# Nanobody recognition of RNA polymerase subunit Rpo11

The target is DNA-directed RNA polymerase subunit Rpo11 from Candidatus Micrarchaeota.

Target sequence: MEVKVLAKEKNVLELELEGGDRSLAQVIAERLNQEKDVDFAAYKVDHPLVSDPRLYVRTKKGDPVKLVLDTLKEIKKEVADFRKQFVEISK

Starting nanobody, numbered sequentially along the chain: QVQLVESGGGSVQAGGSLRLSCAASGVTLSTYDLGWFRQAPGKQREFVAAIGPRDGSTYYADSVKGRFTITRDNAKNTMYLQMDSLKPEDTAVYYCNALSTGEDSEDDDYWGQGTQVTVSS

In silico complex, binder last:
């Protein structure tokens, strides 16, 4: 998966996730929409069989890049916690 | 003086269609990120649709994908929202929004006054 920046401005970030899964774009957008500094976040896949997902973020204030990085950090923490619990199950 | 004026709201039965317009004066929308938002009574304002100035790329809330279409007509300085297959849960006041994309722009976040859409079952 490669991240392509389509737009990067003061309050706007638009990304294309080349080879990415649409579920990743969806989860990131859903988490961003819970943030008070985010005006909205949305994702799309124009052609589900052949197109890469896109993610759009518009902020009320704050750097949209930083907000995405913070969201990714939280997802990583949740996955790590799940993996830790799953190791116990695998015994 | 900048004004965004919504029109085209009204009452319609479920399964029907409406077309909202947002006409701008005092500002040229061609370089703006444009959007529609809605607010139902007792609920927070939610995102509906957006269209960017650069390549006409559009984004939709999951609840409206496949039913709503946002367009812009820069020559008329107007944005539209075509709403098809309307459901009672689409009932809300719909607001148009324009956000400046300029680096040195002050808070150029313009909002219309809203237009009521009512969908009855």

The structures and binding effects described here, however plausible, are computed rather than measured.

## The binder's loops and the target's strands

The first step combines D33F, G52D, S100G and E106D. Of the original residues, only Asp33 makes a steady contact, a hydrogen bond to target Tyr56. With these edits in place, the binder is predicted to underperform the starting design, which remains the current lead. No reliable pose emerges, and no single edit can be blamed.

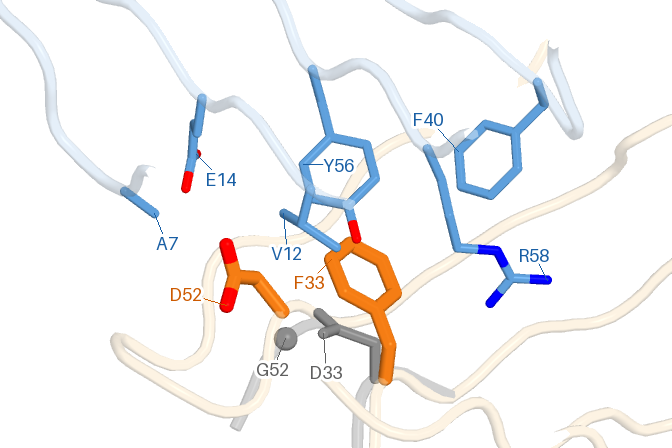
D33F and G52D overlaid on the earlier pose near target Tyr56 and Arg58, with old side chains gray, new ones orange and target residues blue. The close-ups each come from a single predicted structure, whose polar contacts are dashed; the description keeps to bonds found in a majority of the models.

The next step isolates G52D, at a CDR2 glycine with no steady contact. This variant also falls behind in predicted binding. Its placement is uncertain, but a carboxylate here may be repelled by the nearby target Glu14.

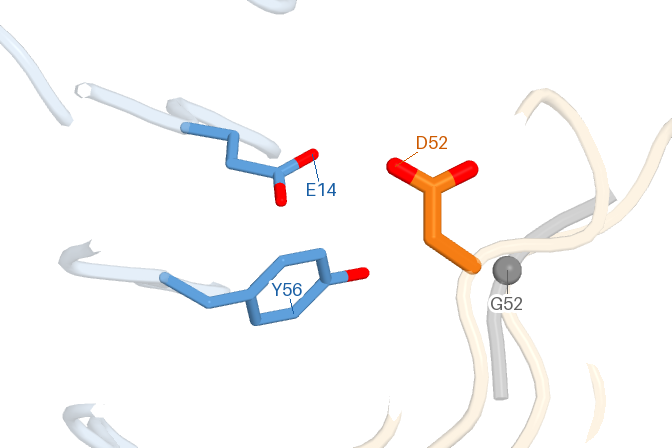
G52D beside target Glu14 and Tyr56.

T101N replaces a CDR3 threonine that rests against target Glu9. The prediction is no change in binding, and the edit is not kept. Asn101 only grazes Glu9, while binder Asp108 gains a possibly compensating salt bridge to target Lys10.

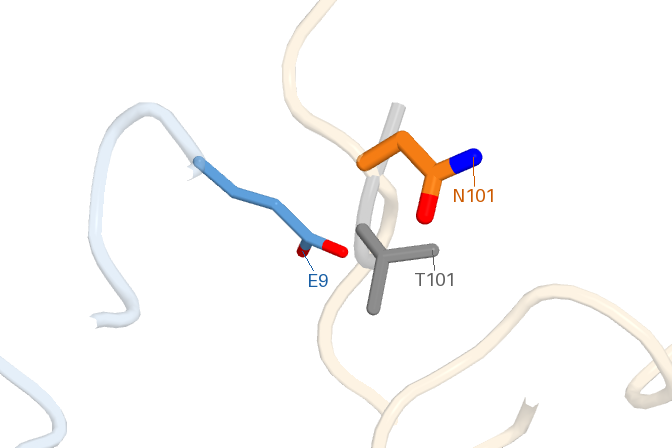
T101N beside target Glu9.

D33A, S57T, Y59P and T101W come together. Besides the Asp33 and Thr101 contacts, they involve Ser57, hydrogen-bonded to target Glu14 and Lys44, and Tyr59, which lies across target Glu14, Ala42, Tyr43, Lys44, Arg54 and Tyr56. In their presence, modelled binding appears diminished, with no dependable pose. Proline cannot cover the surface that tyrosine does, which plausibly contributes.

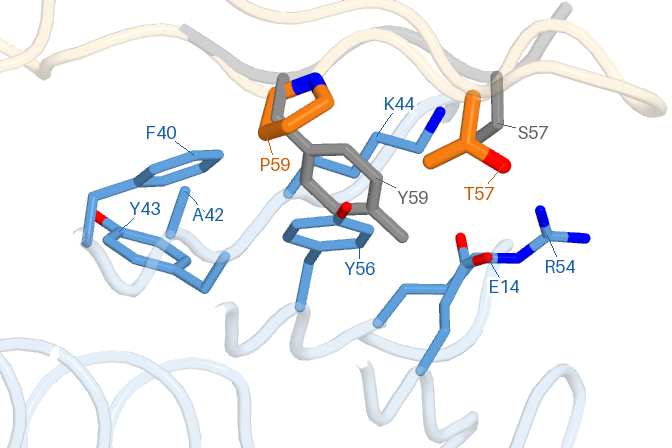
Y59P and S57T overlaid on the earlier pose, with target Glu14, Tyr43 and Lys44.

The following step makes R54N, N97K, L99F and T101W. Binder Arg54 only brushes the target, Asn97 hydrogen-bonds to target Arg58, Leu99 leans on that same arginine, and Thr101 meets target Glu9. For this variant, we would expect binding on par with the current lead, which stays. The pose shifts: Lys97 pairs with target Asp39, and Phe99 and Trp101 both contact target Arg58. Losses elsewhere, including binder Asp55's salt bridge to target Arg54, may cancel these gains.

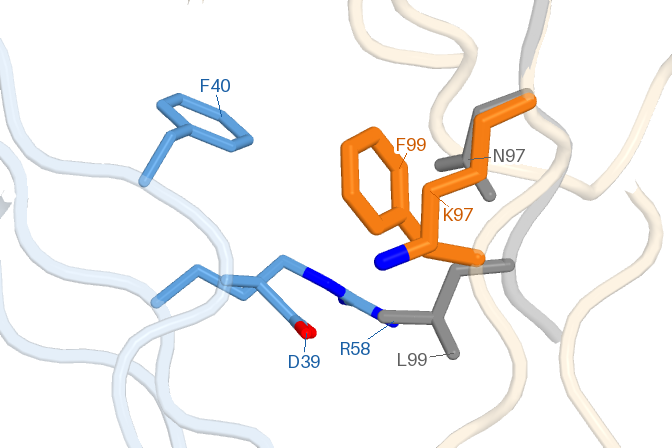
L99F and N97K near target Asp39, Phe40 and Arg58, with the old binder overlaid on the new pose.

D33N, A50I, L99P and T101L alter residues touching target Tyr56, Phe40, Arg58 and Glu9, respectively. With these in place, the binder is predicted to underperform the current lead. No clear pose explains why, although proline could distort CDR3 and isoleucine could crowd Phe40.

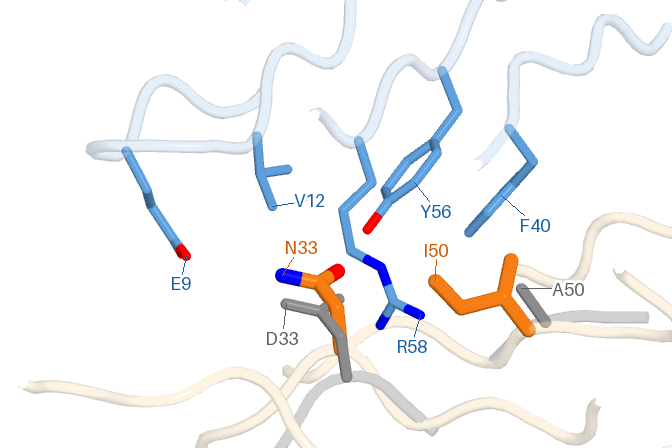
D33N and A50I near target Phe40, Tyr56 and Arg58.

D33E, Y59Q, T101V and E103Y again change Asp33, the broadly packed Tyr59 and Thr101, along with Glu103, which skims target Lys10. The binder carrying them trails the current lead in computed binding and cannot be placed reliably. Losing the aromatic ring at binder position 59 is one possible cause.

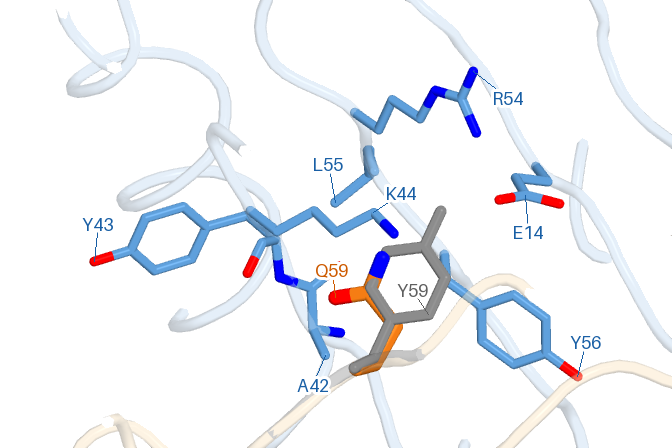
Y59Q overlaid on the earlier pose, with target Glu14, Ala42, Lys44 and Tyr56.

D33F, L34V, L99D and T101L affect the contacts with target Tyr56, Arg58 and Glu9, while Leu34 has no steady partner. The predicted result is a loss, again without a settled pose. Phe33 cannot reproduce aspartate's hydrogen bond, and Asp99 may sit uncomfortably near target Asp39, but neither effect is isolated.

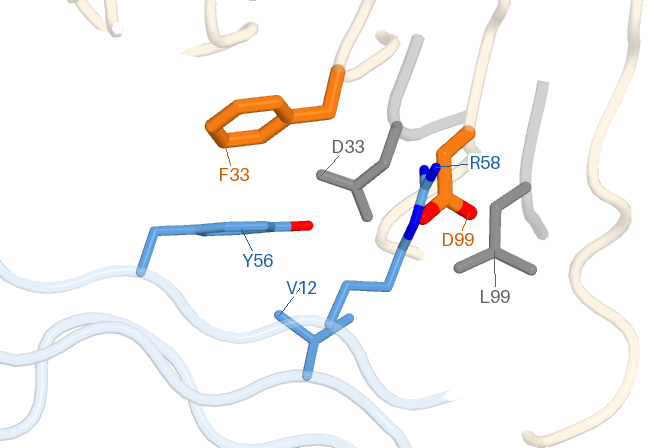
D33F and L99D near target Val12, Tyr56 and Arg58.

T101L and E106D change the threonine against target Glu9 and a glutamate with no steady contact. In their presence, modelled binding appears diminished, so the starting design still leads. The pose is too uncertain for contacts to explain the result.

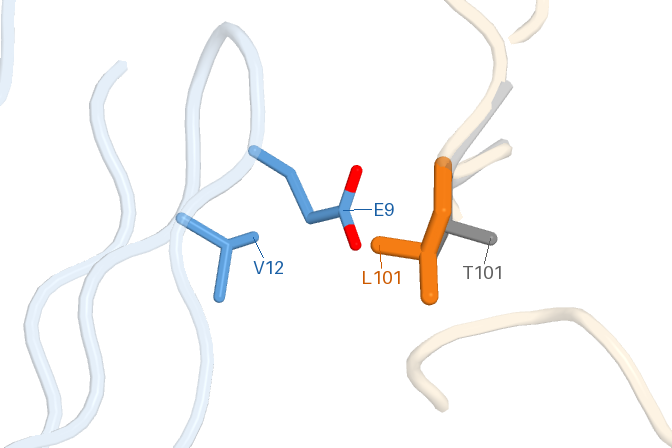
T101L beside target Glu9 and Val12.

## Around target Tyr43 and Asp39

L34V, Y59W, L99R and E106D combine changes at two noncontacting positions with changes to Tyr59, on the target's strands, and Leu99, against target Arg58. For this variant, we would expect far stronger binding, and it becomes the current lead with all four edits.

Trp59 gives up tyrosine's hydrogen bond to target Glu14 but extends the packing to target Leu55. Arg99 forms a salt bridge with target Asp39 and hydrogen-bonds to target Asn11 and the backbone of target Thr59 and Lys60. Binder Asp33 also pairs with target Arg58, perhaps easing that residue's repulsion of Arg99, while binder Asp55 loses its salt bridge. The larger ring and the new polar network probably both help, although this step cannot separate them.

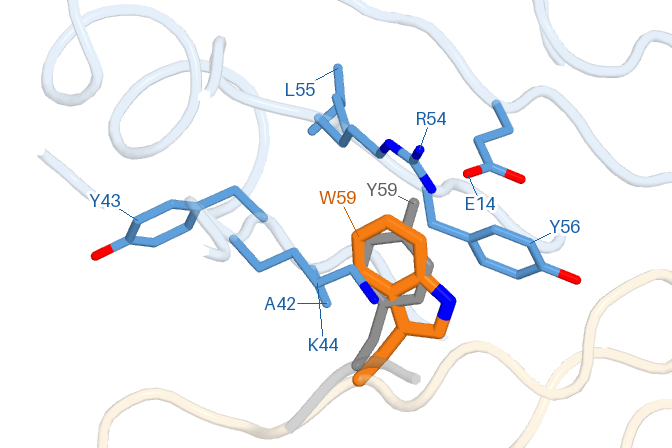
Y59W against target Glu14, Ala42, Tyr43, Lys44, Arg54, Leu55 and Tyr56.

R54L replaces a binder arginine that now touches target Ala7 and pairs with target Glu14. With it in place, the binder is predicted to match the current lead, and the edit is dropped. Leu54 settles against target Leu6, so a hydrophobic contact may substitute for the ionic one.

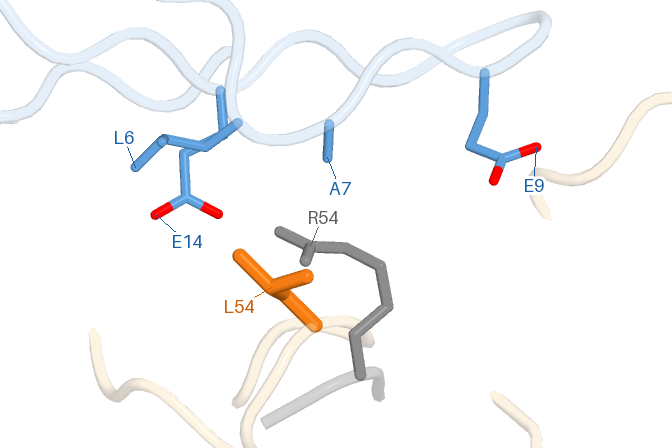
R54L near target Leu6, Ala7, Glu9 and Glu14.

R99S shortens the side chain that reaches target Asn11, Asp39, Arg58, Thr59 and Lys60. This variant falls far behind the current lead in predicted binding. Ser99 retains only a glancing contact with Arg58. As a lone edit, it supports the inference that arginine's reach, charge and hydrogen-bond donors matter greatly here.

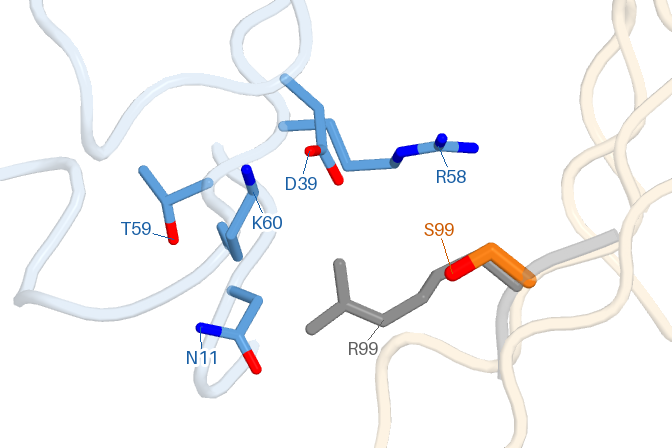
R99S near target Asn11, Asp39, Arg58, Thr59 and Lys60.

D107E lengthens a CDR3 aspartate that forms a salt bridge with target Lys10. The prediction is no change, so Asp107 stays. Glu107 has no steady partner, but binder Thr101 and Ser105 gain hydrogen bonds to target Glu9 and Asn11, suggesting that this loop can trade one contact for another.

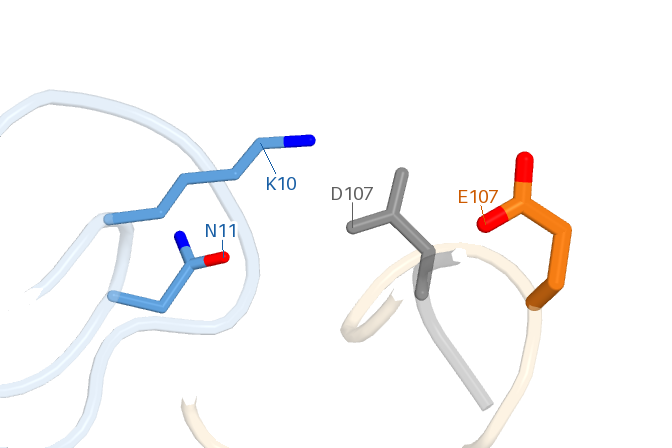
D107E beside target Lys10 and Asn11.

## CDR2 beside target Glu14 and Tyr56

Y32L and G52N replace a tyrosine with no steady contact and a glycine that scarcely reaches target Tyr56. In their presence, modelled binding appears enhanced, and both enter the current lead. Asn52 lies against Tyr56, binder Arg54 hydrogen-bonds to it, and Thr101 bonds to target Glu9, although the Arg99 bond to target Asn11 and the Asp107 salt bridge are lost. Filling the space beside Tyr56 without aspartate's charge may explain the gain, but Y32L could contribute.

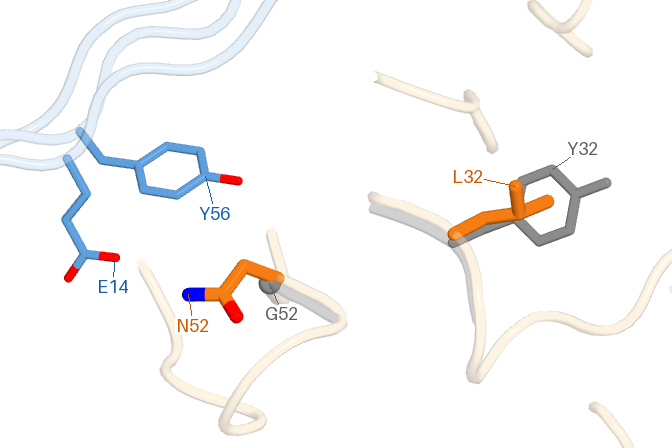
G52N and Y32L with target Glu14 and Tyr56.

N52L, R54V, D55T and T101S follow. In the binder, Asn52 contacts target Tyr56, Arg54 pairs with target Glu9 and Glu14, and Asp55 sits near Glu14. Thr101 bonds to target Glu9 and the Lys10–Asn11 backbone and touches target Val12 and Arg58. For this variant, we would expect far weaker binding. The pose shifts: Leu52 still meets Tyr56, but Val54 has no steady contact, Ser101 merely rests on Glu9, and binder Asp33 loses its hydrogen bonds to Tyr56 and Arg58. The cost probably reflects several of these losses together.

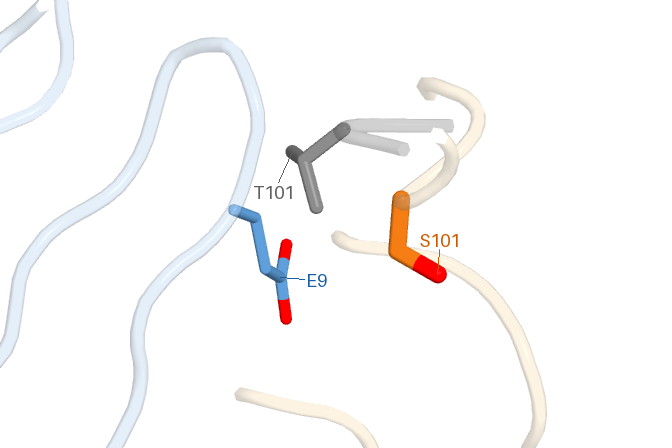
T101S beside target Glu9, with the old binder overlaid on the new pose.

N52V changes only the asparagine against target Tyr56. With it in place, the binder is predicted to outperform the current lead and replaces it. Val52 keeps the contact, and binder Phe37 packs against target Phe40. Binder Arg54 moves from target Ala7 to Leu6, giving up its bonds to Glu9 and Tyr56. A compact nonpolar side chain probably suits the tyrosine ring better than an amide does.

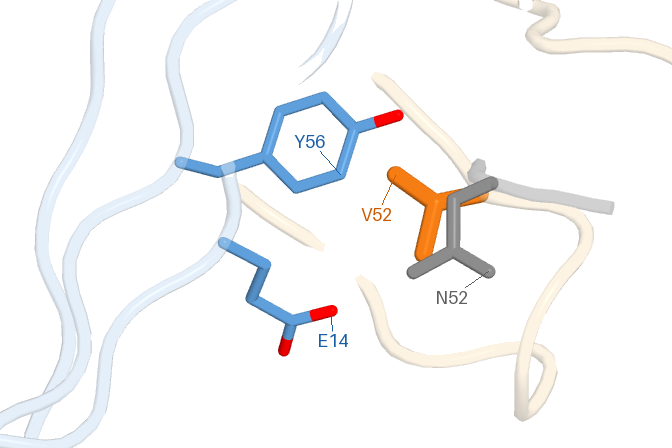
N52V beside target Glu14 and Tyr56.

D55Q, W59Q, N97E and S100H alter, respectively, a salt bridge to target Arg54, the broad tryptophan contact, a hydrogen bond to target Arg58 and a faint contact with target Asn11. The binder carrying them falls far behind in predicted binding and has no reliable pose. The edits are confounded, but every variant lacking an aromatic residue at binder position 59 fares worse.

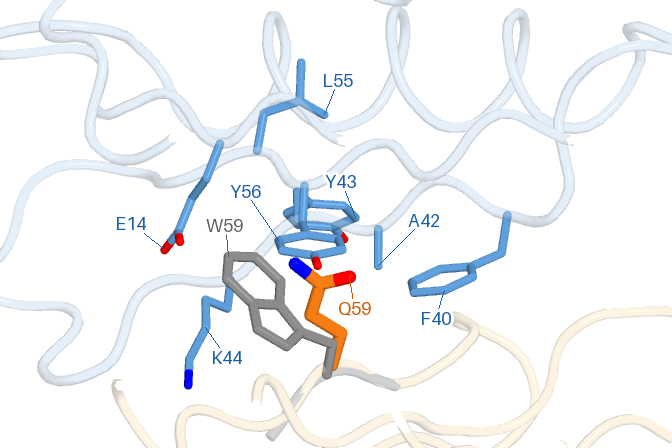
W59Q overlaid on the earlier pose, with target Ala42, Tyr43, Lys44 and Tyr56.

## What the target asks of a binder

The best design carries Y32L, L34V, G52V, Y59W, L99R and E106D, and is predicted to bind far better than the starting nanobody.

Final sequence: QVQLVESGGGSVQAGGSLRLSCAASGVTLSTLDVGWFRQAPGKQREFVAAIVPRDGSTWYADSVKGRFTITRDNAKNTMYLQMDSLKPEDTAVYYCNARSTGEDSDDDDYWGQGTQVTVSS

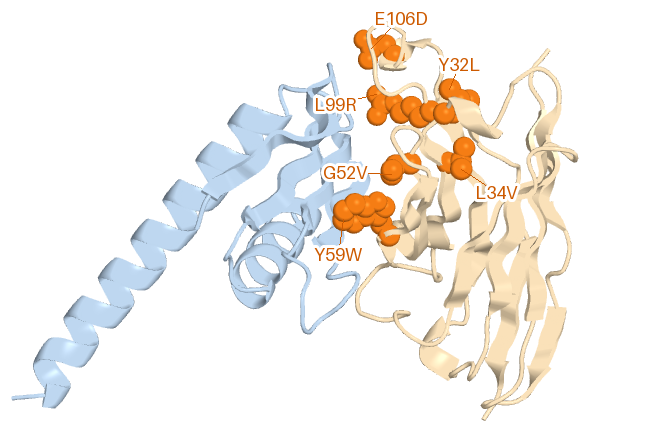
The final complex, with the target pale blue, the binder pale orange and side chains that differ from the start as orange spheres.

The predictions favor a large aromatic residue at binder position 59, spread across the target's strands, and arginine at 99, reaching target Asp39 and the Thr59–Lys60 backbone. They also favor a compact, uncharged residue at 52 against target Tyr56, with valine the best of those tried. Single edits support the choices at 52 and 99, whereas tryptophan at 59 and the edits at 32, 34 and 106 are never tested alone.

Around these positions, the favored model retains binder Asp33 against target Tyr56 and Arg58, and binder Phe37, Phe47 and Ala50 around target Phe40. In CDR3, Asn97 bonds to target Arg58 and Thr101 to target Glu9. The binder tolerates R54L, T101N and D107E where they are tried, without predicted gain.

The predictions disfavor aspartate at binder position 52 and serine at 99. Less directly, because the evidence comes from combined edits, they also argue against replacing Asp33, putting leucine at 101 or removing the aromatic ring at 59.